The starting design is a 91-residue helical minibinder, modelled against a CBS domain-containing protein from Catellatospora.

Target sequence: MDMLMVRDIMTGAPIHVDRQAPMVDVARLMREHGIDDVLVTDGDKLLGVVTARDLVLALADDLDPHNTTAEDLAGPEPISVHAEDGVDEAVRLMRAHELHRLPVLEAERVVGMVTWIDVDRPTGRADR

Starting design: SPEQEREAQRAIDEARALLARGEAAAEAGDARAVDRLADELEDHVKRVRRNSNIARPAKRRVIKARQDLNRVADDFFEENGLPPRRSSRDD

Computed backbone of the complex, before any changes:
Amino acid sequence: MDMLMVRDIMTGAPIHVDRQAPMVDVARLMREHGIDDVLVTDGDKLLGVVTARDLVLALADDLDPHNTTAEDLAGPEPISVHAEDGVDEAVRLMRAHELHRLPVLEAERVVGMVTWIDVDRPTGRADR
Amino acid sequence: SPEQEREAQRAIDEARALLARGEAAAEAGDARAVDRLADELEDHVKRVRRNSNIARPAKRRVIKARQDLNRVADDFFEENGLPPRRSSRDD
């Protein structure tokens, strides 16, 4: 019986921005990748997340998209999972928090993303 | 909570006071004061960002004040033929 780790099924090279990235670059990434949130990092360290709603609120508050940074906008660190955790832990967190995606960490470093599709393999159980 | 709202309002008021002082310094032609006050507001933004007791709408108000002061400072330096300040002073 082989216990899969999150690192075995995750997507590497997570979509993220540096803490100093301008708000306009965050918005472009959301459009380019069709995503509603973007991880904010300092190097590899996860600092937080910017959501599409955060961008809307910043515009409503008349913040300049070229001079507002990702860290200015960022909310708290999202729920995450460790690369060495079992896949069942990712499933548990996704269900408990109603999340479809989790950042994957090694220590403090963001190393990937695991999604609902990743954990829902074709030969999977009725554990969903 | 009432205490968190008071803390948020103090953060906004401090940012607005620094902005007003920076505007006055620019009107007075005091380049060193303009530069110092812009740096002080940057430092205030860093403290506010780290403070989890300050709600995000209030943080955006503080960030707006920083952007306004940076604009005042940049315009002042350009108008007076001074070397530009760093264009991105968000850190």

The binder lays its third helix across an acidic stretch of target helices and loops. Its R56, R60, K64 and R66 form salt bridges with the target's D54, D61, D62 and D72, respectively, while R49 reaches from the second helix to the target's E71 and D72. Among these charges, binder I63 rests against target L63 and D72, and binder Q67 hydrogen-bonds to a target loop. All structures and outcomes here are computed rather than measured, and real binding may differ.

The first round combines Q67N, F77Y and D90R, and predicted affinity stands above that of the starting design. Binder Q67 touches target L63 and hydrogen-bonds to target T68 and the backbone of D64 and N67. The shorter asparagine keeps only the T68 bond and lies against the target's N67. Positions 77 and 90 make no lasting contact, so the contacts do not explain the gain. This variant becomes the template, the best design so far, on which further replacements are made.

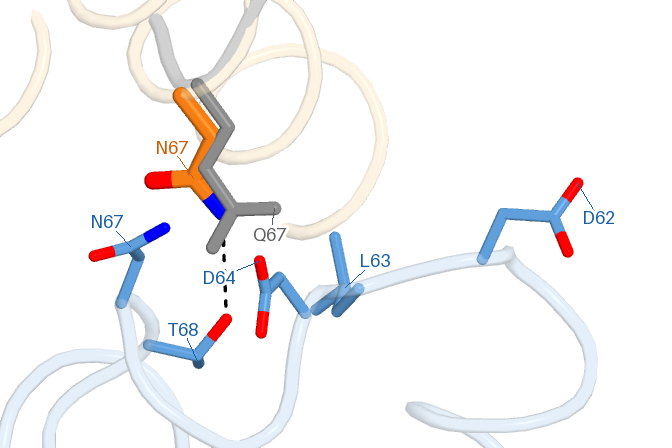
Q67N is shown near target L63, D64, N67 and T68, with the old side chain gray, the new one orange and target residues blue. These views use one predicted model apiece and draw its polar contacts as dashes; the text counts only contacts that most of the models share.

In the model, R56H, R60N and D91N together seem unfavorable to binding. Histidine 56 only grazes target D54 and L73, where arginine makes a salt bridge and a backbone hydrogen bond. Asparagine 60 trades the salt bridge with target D61 for a hydrogen bond and no longer reaches L57, while N91 brushes target Q20. Losing two long cations beside acidic partners is a plausible cause.

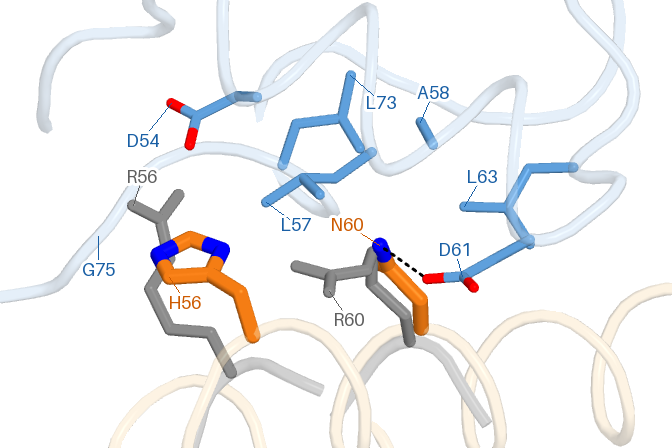
R60N and R56H are shown with target D54, L57, D61, L63 and L73.

Computed binding strength for R56M alone seems level with the template. Methionine gives up both polar links and settles against target L73 instead. The D54 salt bridge thus appears dispensable, perhaps because nonpolar contact compensates, which casts more suspicion on R60N in the previous round. The template keeps R56.

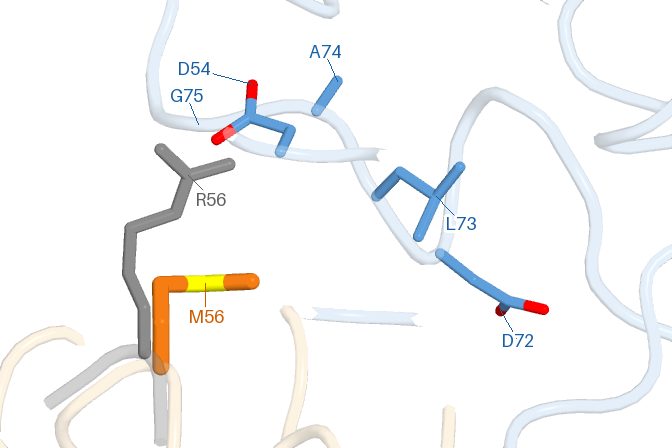
R56M is shown with target D54, L73 and A74.

Predicted affinity after R60I, K64Q, R66K and N67F stands far below that of the template. The model cannot place this variant reliably, so its contacts are unknown. The replacements remove the charges facing target D61 and D62, shorten the partner of D72, and put a ring where an amide bonds to T68. Any of these could contribute.

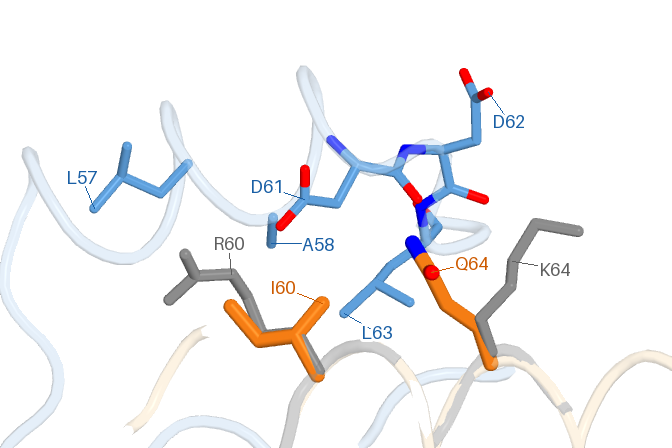
R60I and K64Q are laid onto the earlier design's pose, near target L57, D61, D62 and L63.

Placing R49M, N67Q and R89G in the template is predicted to be unfavorable to binding. Methionine 49 touches target D72 but cannot reproduce arginine's salt bridges to E71 and D72. Glutamine 67 recovers its backbone hydrogen bonds, and position 89 has no stable partner before or after. The lost charge is a likely cost, although the return to glutamine may also count.

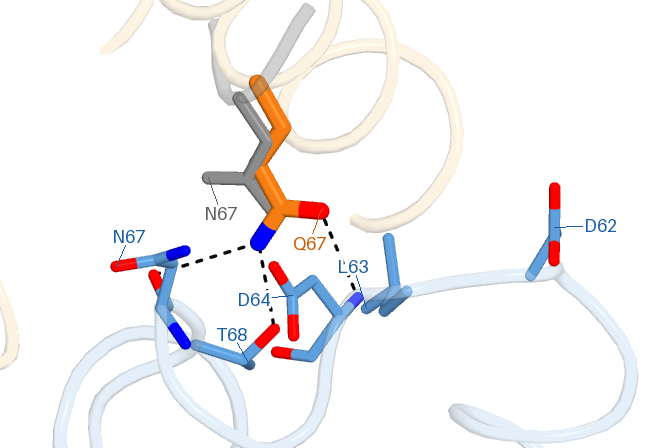
N67Q is shown with target L63, D64, N67 and T68.

Modelled binding strength for the variant with R66N, N67T and R90N seems far lower than for the template. No dependable pose emerges. Asparagine 66 has no charge to offer target D72, and threonine 67 may be too short to bond to target T68 as the amide does. Binder R90 has no regular contact to lose, so the two helix positions are the likelier causes.

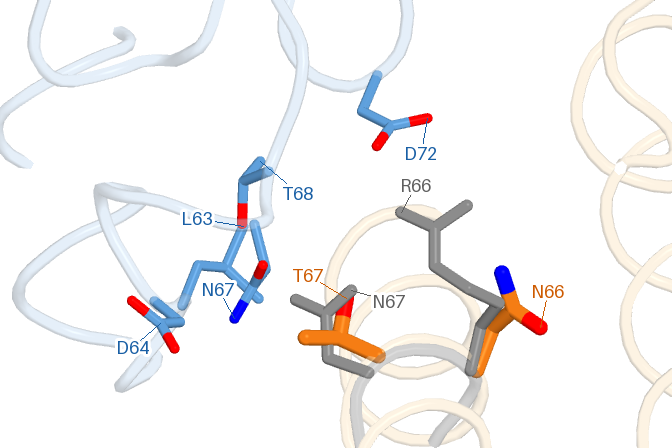
N67T and R66N are shown with target D64, N67, T68 and D72.

Expected affinity after N67D stands below that of the template. Aspartate keeps the hydrogen bond to target T68 and the contact with target N67, and it also lies against D64 and bonds to its backbone. Since the shape is nearly unchanged, the cost probably comes from bringing a negative charge close to the acidic D64. An added hydrogen bond need not outweigh repulsion.

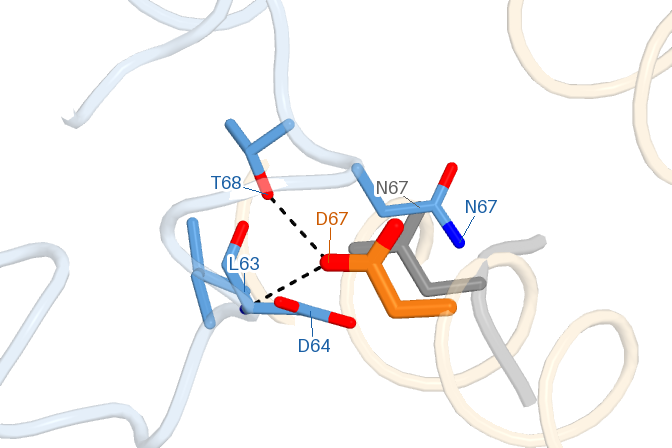
N67D is shown with target L63, D64, N67 and T68.

It seems that D91E is inconsequential for predicted binding. The replacement lengthens the binder's terminal side chain without altering its charge, and neither form holds a contact with the target. The template retains D91.

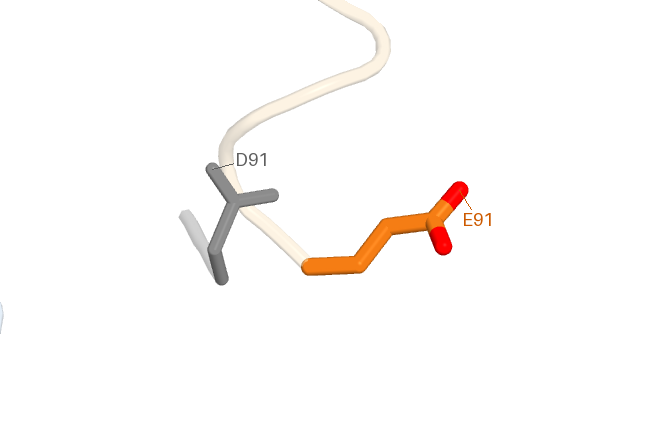
D91E is shown with the old binder laid onto the new pose and no target residue close enough to draw.

With R49E, R66F, N67L and R71A, computed binding strength seems far lower than for the template. The binder's placement is too uncertain to assign contacts. Chemically, glutamate 49 would face the like charges of target E71 and D72, phenylalanine 66 cannot form a salt bridge, and leucine 67 cannot hydrogen-bond through its side chain. Alanine 71 also removes a cation that skims target D64.

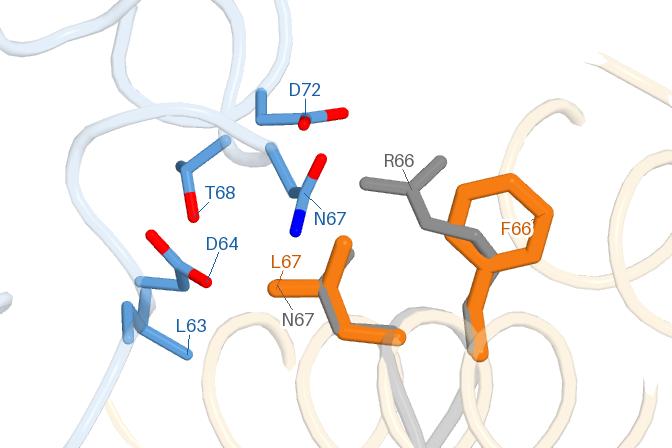
N67L and R66F are laid onto the earlier design's pose, near target D64, N67, T68 and D72.

Predicted affinity after A24G, R32E, I63V and D74A stands above that of the template. Only binder position 63 is in sustained contact, and valine meets target L63 and D72 just as isoleucine does. The smaller side chain may fit more comfortably, but the contacts show no clear reason, and the other replacements could act indirectly. All four enter the template.

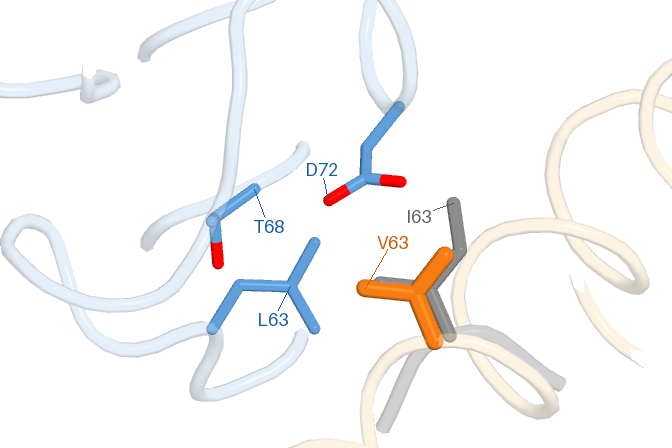
I63V is shown with target L63, T68 and D72.

In the prediction, V63M proves unfavorable to binding. Methionine still touches target D72 but loses valine's contact with target L63. A compact, branched side chain apparently meets this leucine better than a long, flexible one, even though both are hydrophobic.

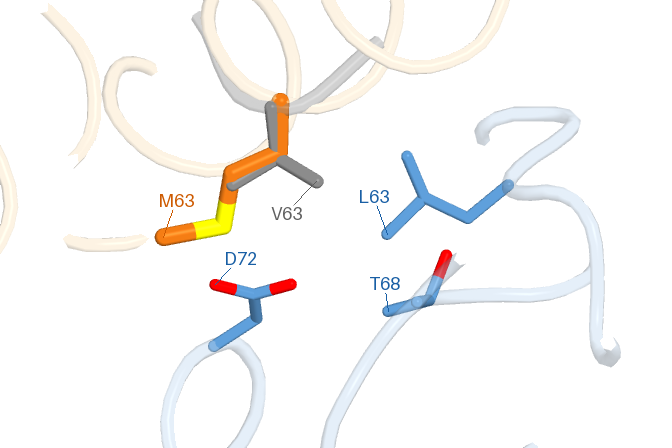
V63M is shown with target L63, T68 and D72.

Modelled binding strength for the variant with A8G, R56M and S88K seems level with the template. Methionine 56 again forfeits the links to target D54 and L73, this time resting on A74, and binder R60 gains contact with target A58. Positions 8 and 88 engage nothing consistently. The result supports a tolerance for methionine at 56, and the template is unchanged.

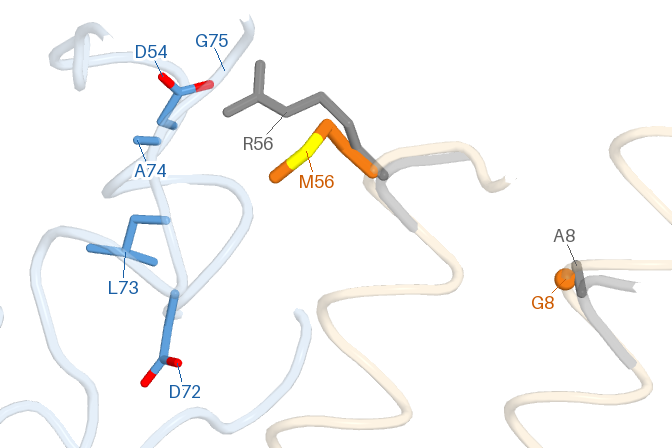
R56M, made with A8G, is shown with target D54, L73 and A74 at the site.

Expected affinity after R56M, V63A, K64A and R66H stands far below that of the template. The model finds no convincing arrangement of the complex. Because R56M is tolerated elsewhere, suspicion falls on the others: the two alanines cut back the side chains covering target L63, and losing K64 and R66 removes the salt bridges to target D62 and D72.

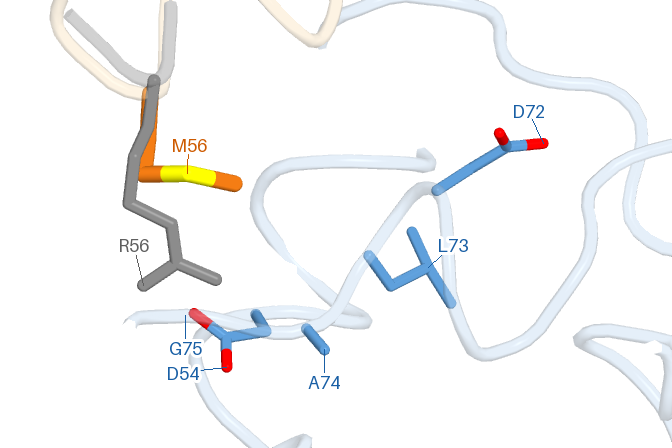
R56M is shown with target D54, D72, L73 and A74.

Together, R49H, V63I, R89H and R90M appear unfavorable to binding in the model. Histidine 49 touches target E71 and D72 and hydrogen-bonds to the latter, but both salt bridges disappear. Isoleucine 63 keeps valine's partners, position 89 shifts from target T69 to Q20, and position 90 remains unengaged. As with methionine, the missing charge at 49 is a reasonable explanation, though it is not isolated.

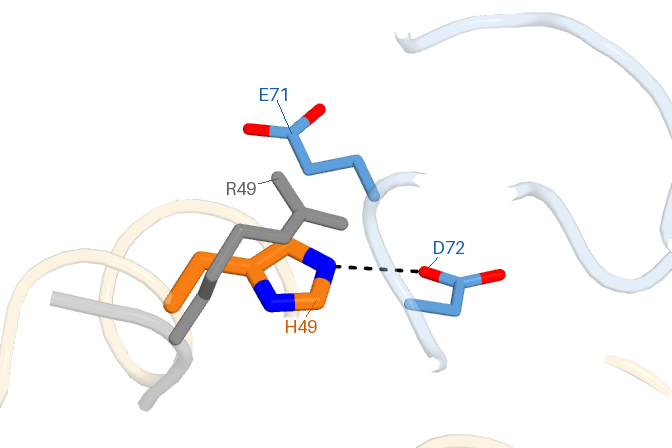
R49H is shown with target E71 and D72.

Predicted binding strength for the S88Y variant seems higher than for the template. Serine 88, in the binder's tail, has no lasting partner, whereas tyrosine lies against target N67. The backbone of binder R89 also gains a hydrogen bond to that asparagine. The broad ring may anchor the tail beside the target loop, something lysine at 88 does not do. Y88 joins the template.

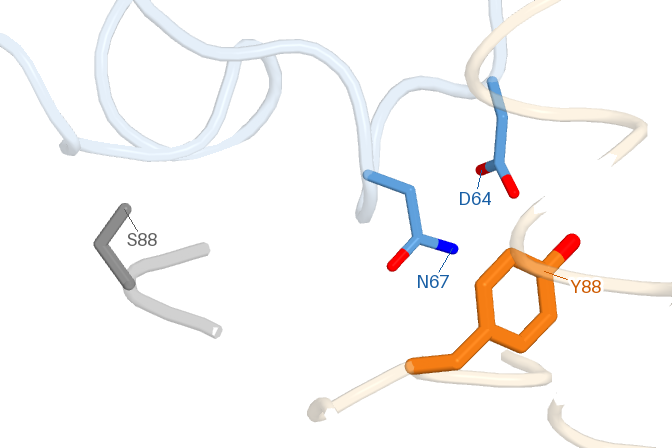
S88Y is shown near target D64 and N67, with the old binder laid onto the new pose.

Computed affinity after D91S stands level with that of the template. Aspartate and serine both make only glancing contact with target H66, so the side-chain charge at this end of the binder seems to matter little. The replacement is not kept.

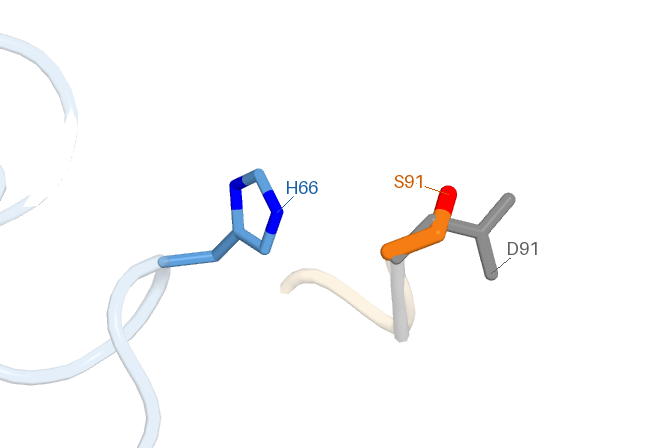
D91S is shown with target H66.

The best design overall is the S88Y template, which carries A24G, R32E, I63V, Q67N, D74A, F77Y, S88Y and D90R. It is predicted to bind far better than the starting design, and its interface is modelled with confidence.

Final design: SPEQEREAQRAIDEARALLARGEGAAEAGDAEAVDRLADELEDHVKRVRRNSNIARPAKRRVVKARNDLNRVAADFYEENGLPPRRSYRRD

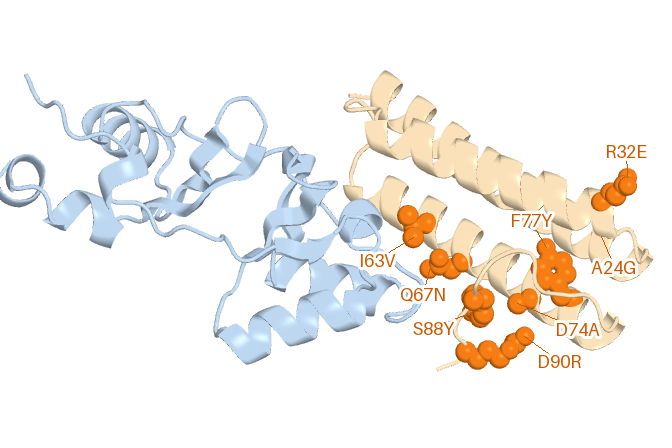
The final complex is shown with the target pale blue, the binder pale orange and side chains that differ from the start as orange spheres.

The predictions favor a binder that answers this acidic surface with long, positive side chains: R49 for target E71 and D72, R60 for D61, K64 for D62, and R66 for D72. Every variant that replaces one of these fares worse, and all those replacing R66 fare far worse, although none of the four positions is tested alone. Position 56 is more permissive, accepting methionine as well as arginine.

Among the charges, the model prefers a compact, branched hydrophobe such as valine at binder position 63, against target L63. At binder position 67 it favors a neutral amide, with asparagine in the best design, to hydrogen-bond to target T68. Tyrosine at 88 adds a useful contact with target N67, while position 91 is indifferent to glutamate or serine. On these predictions, the changes to avoid are a negative charge at 67, methionine at 63, and stripping several cations from the binding face at once.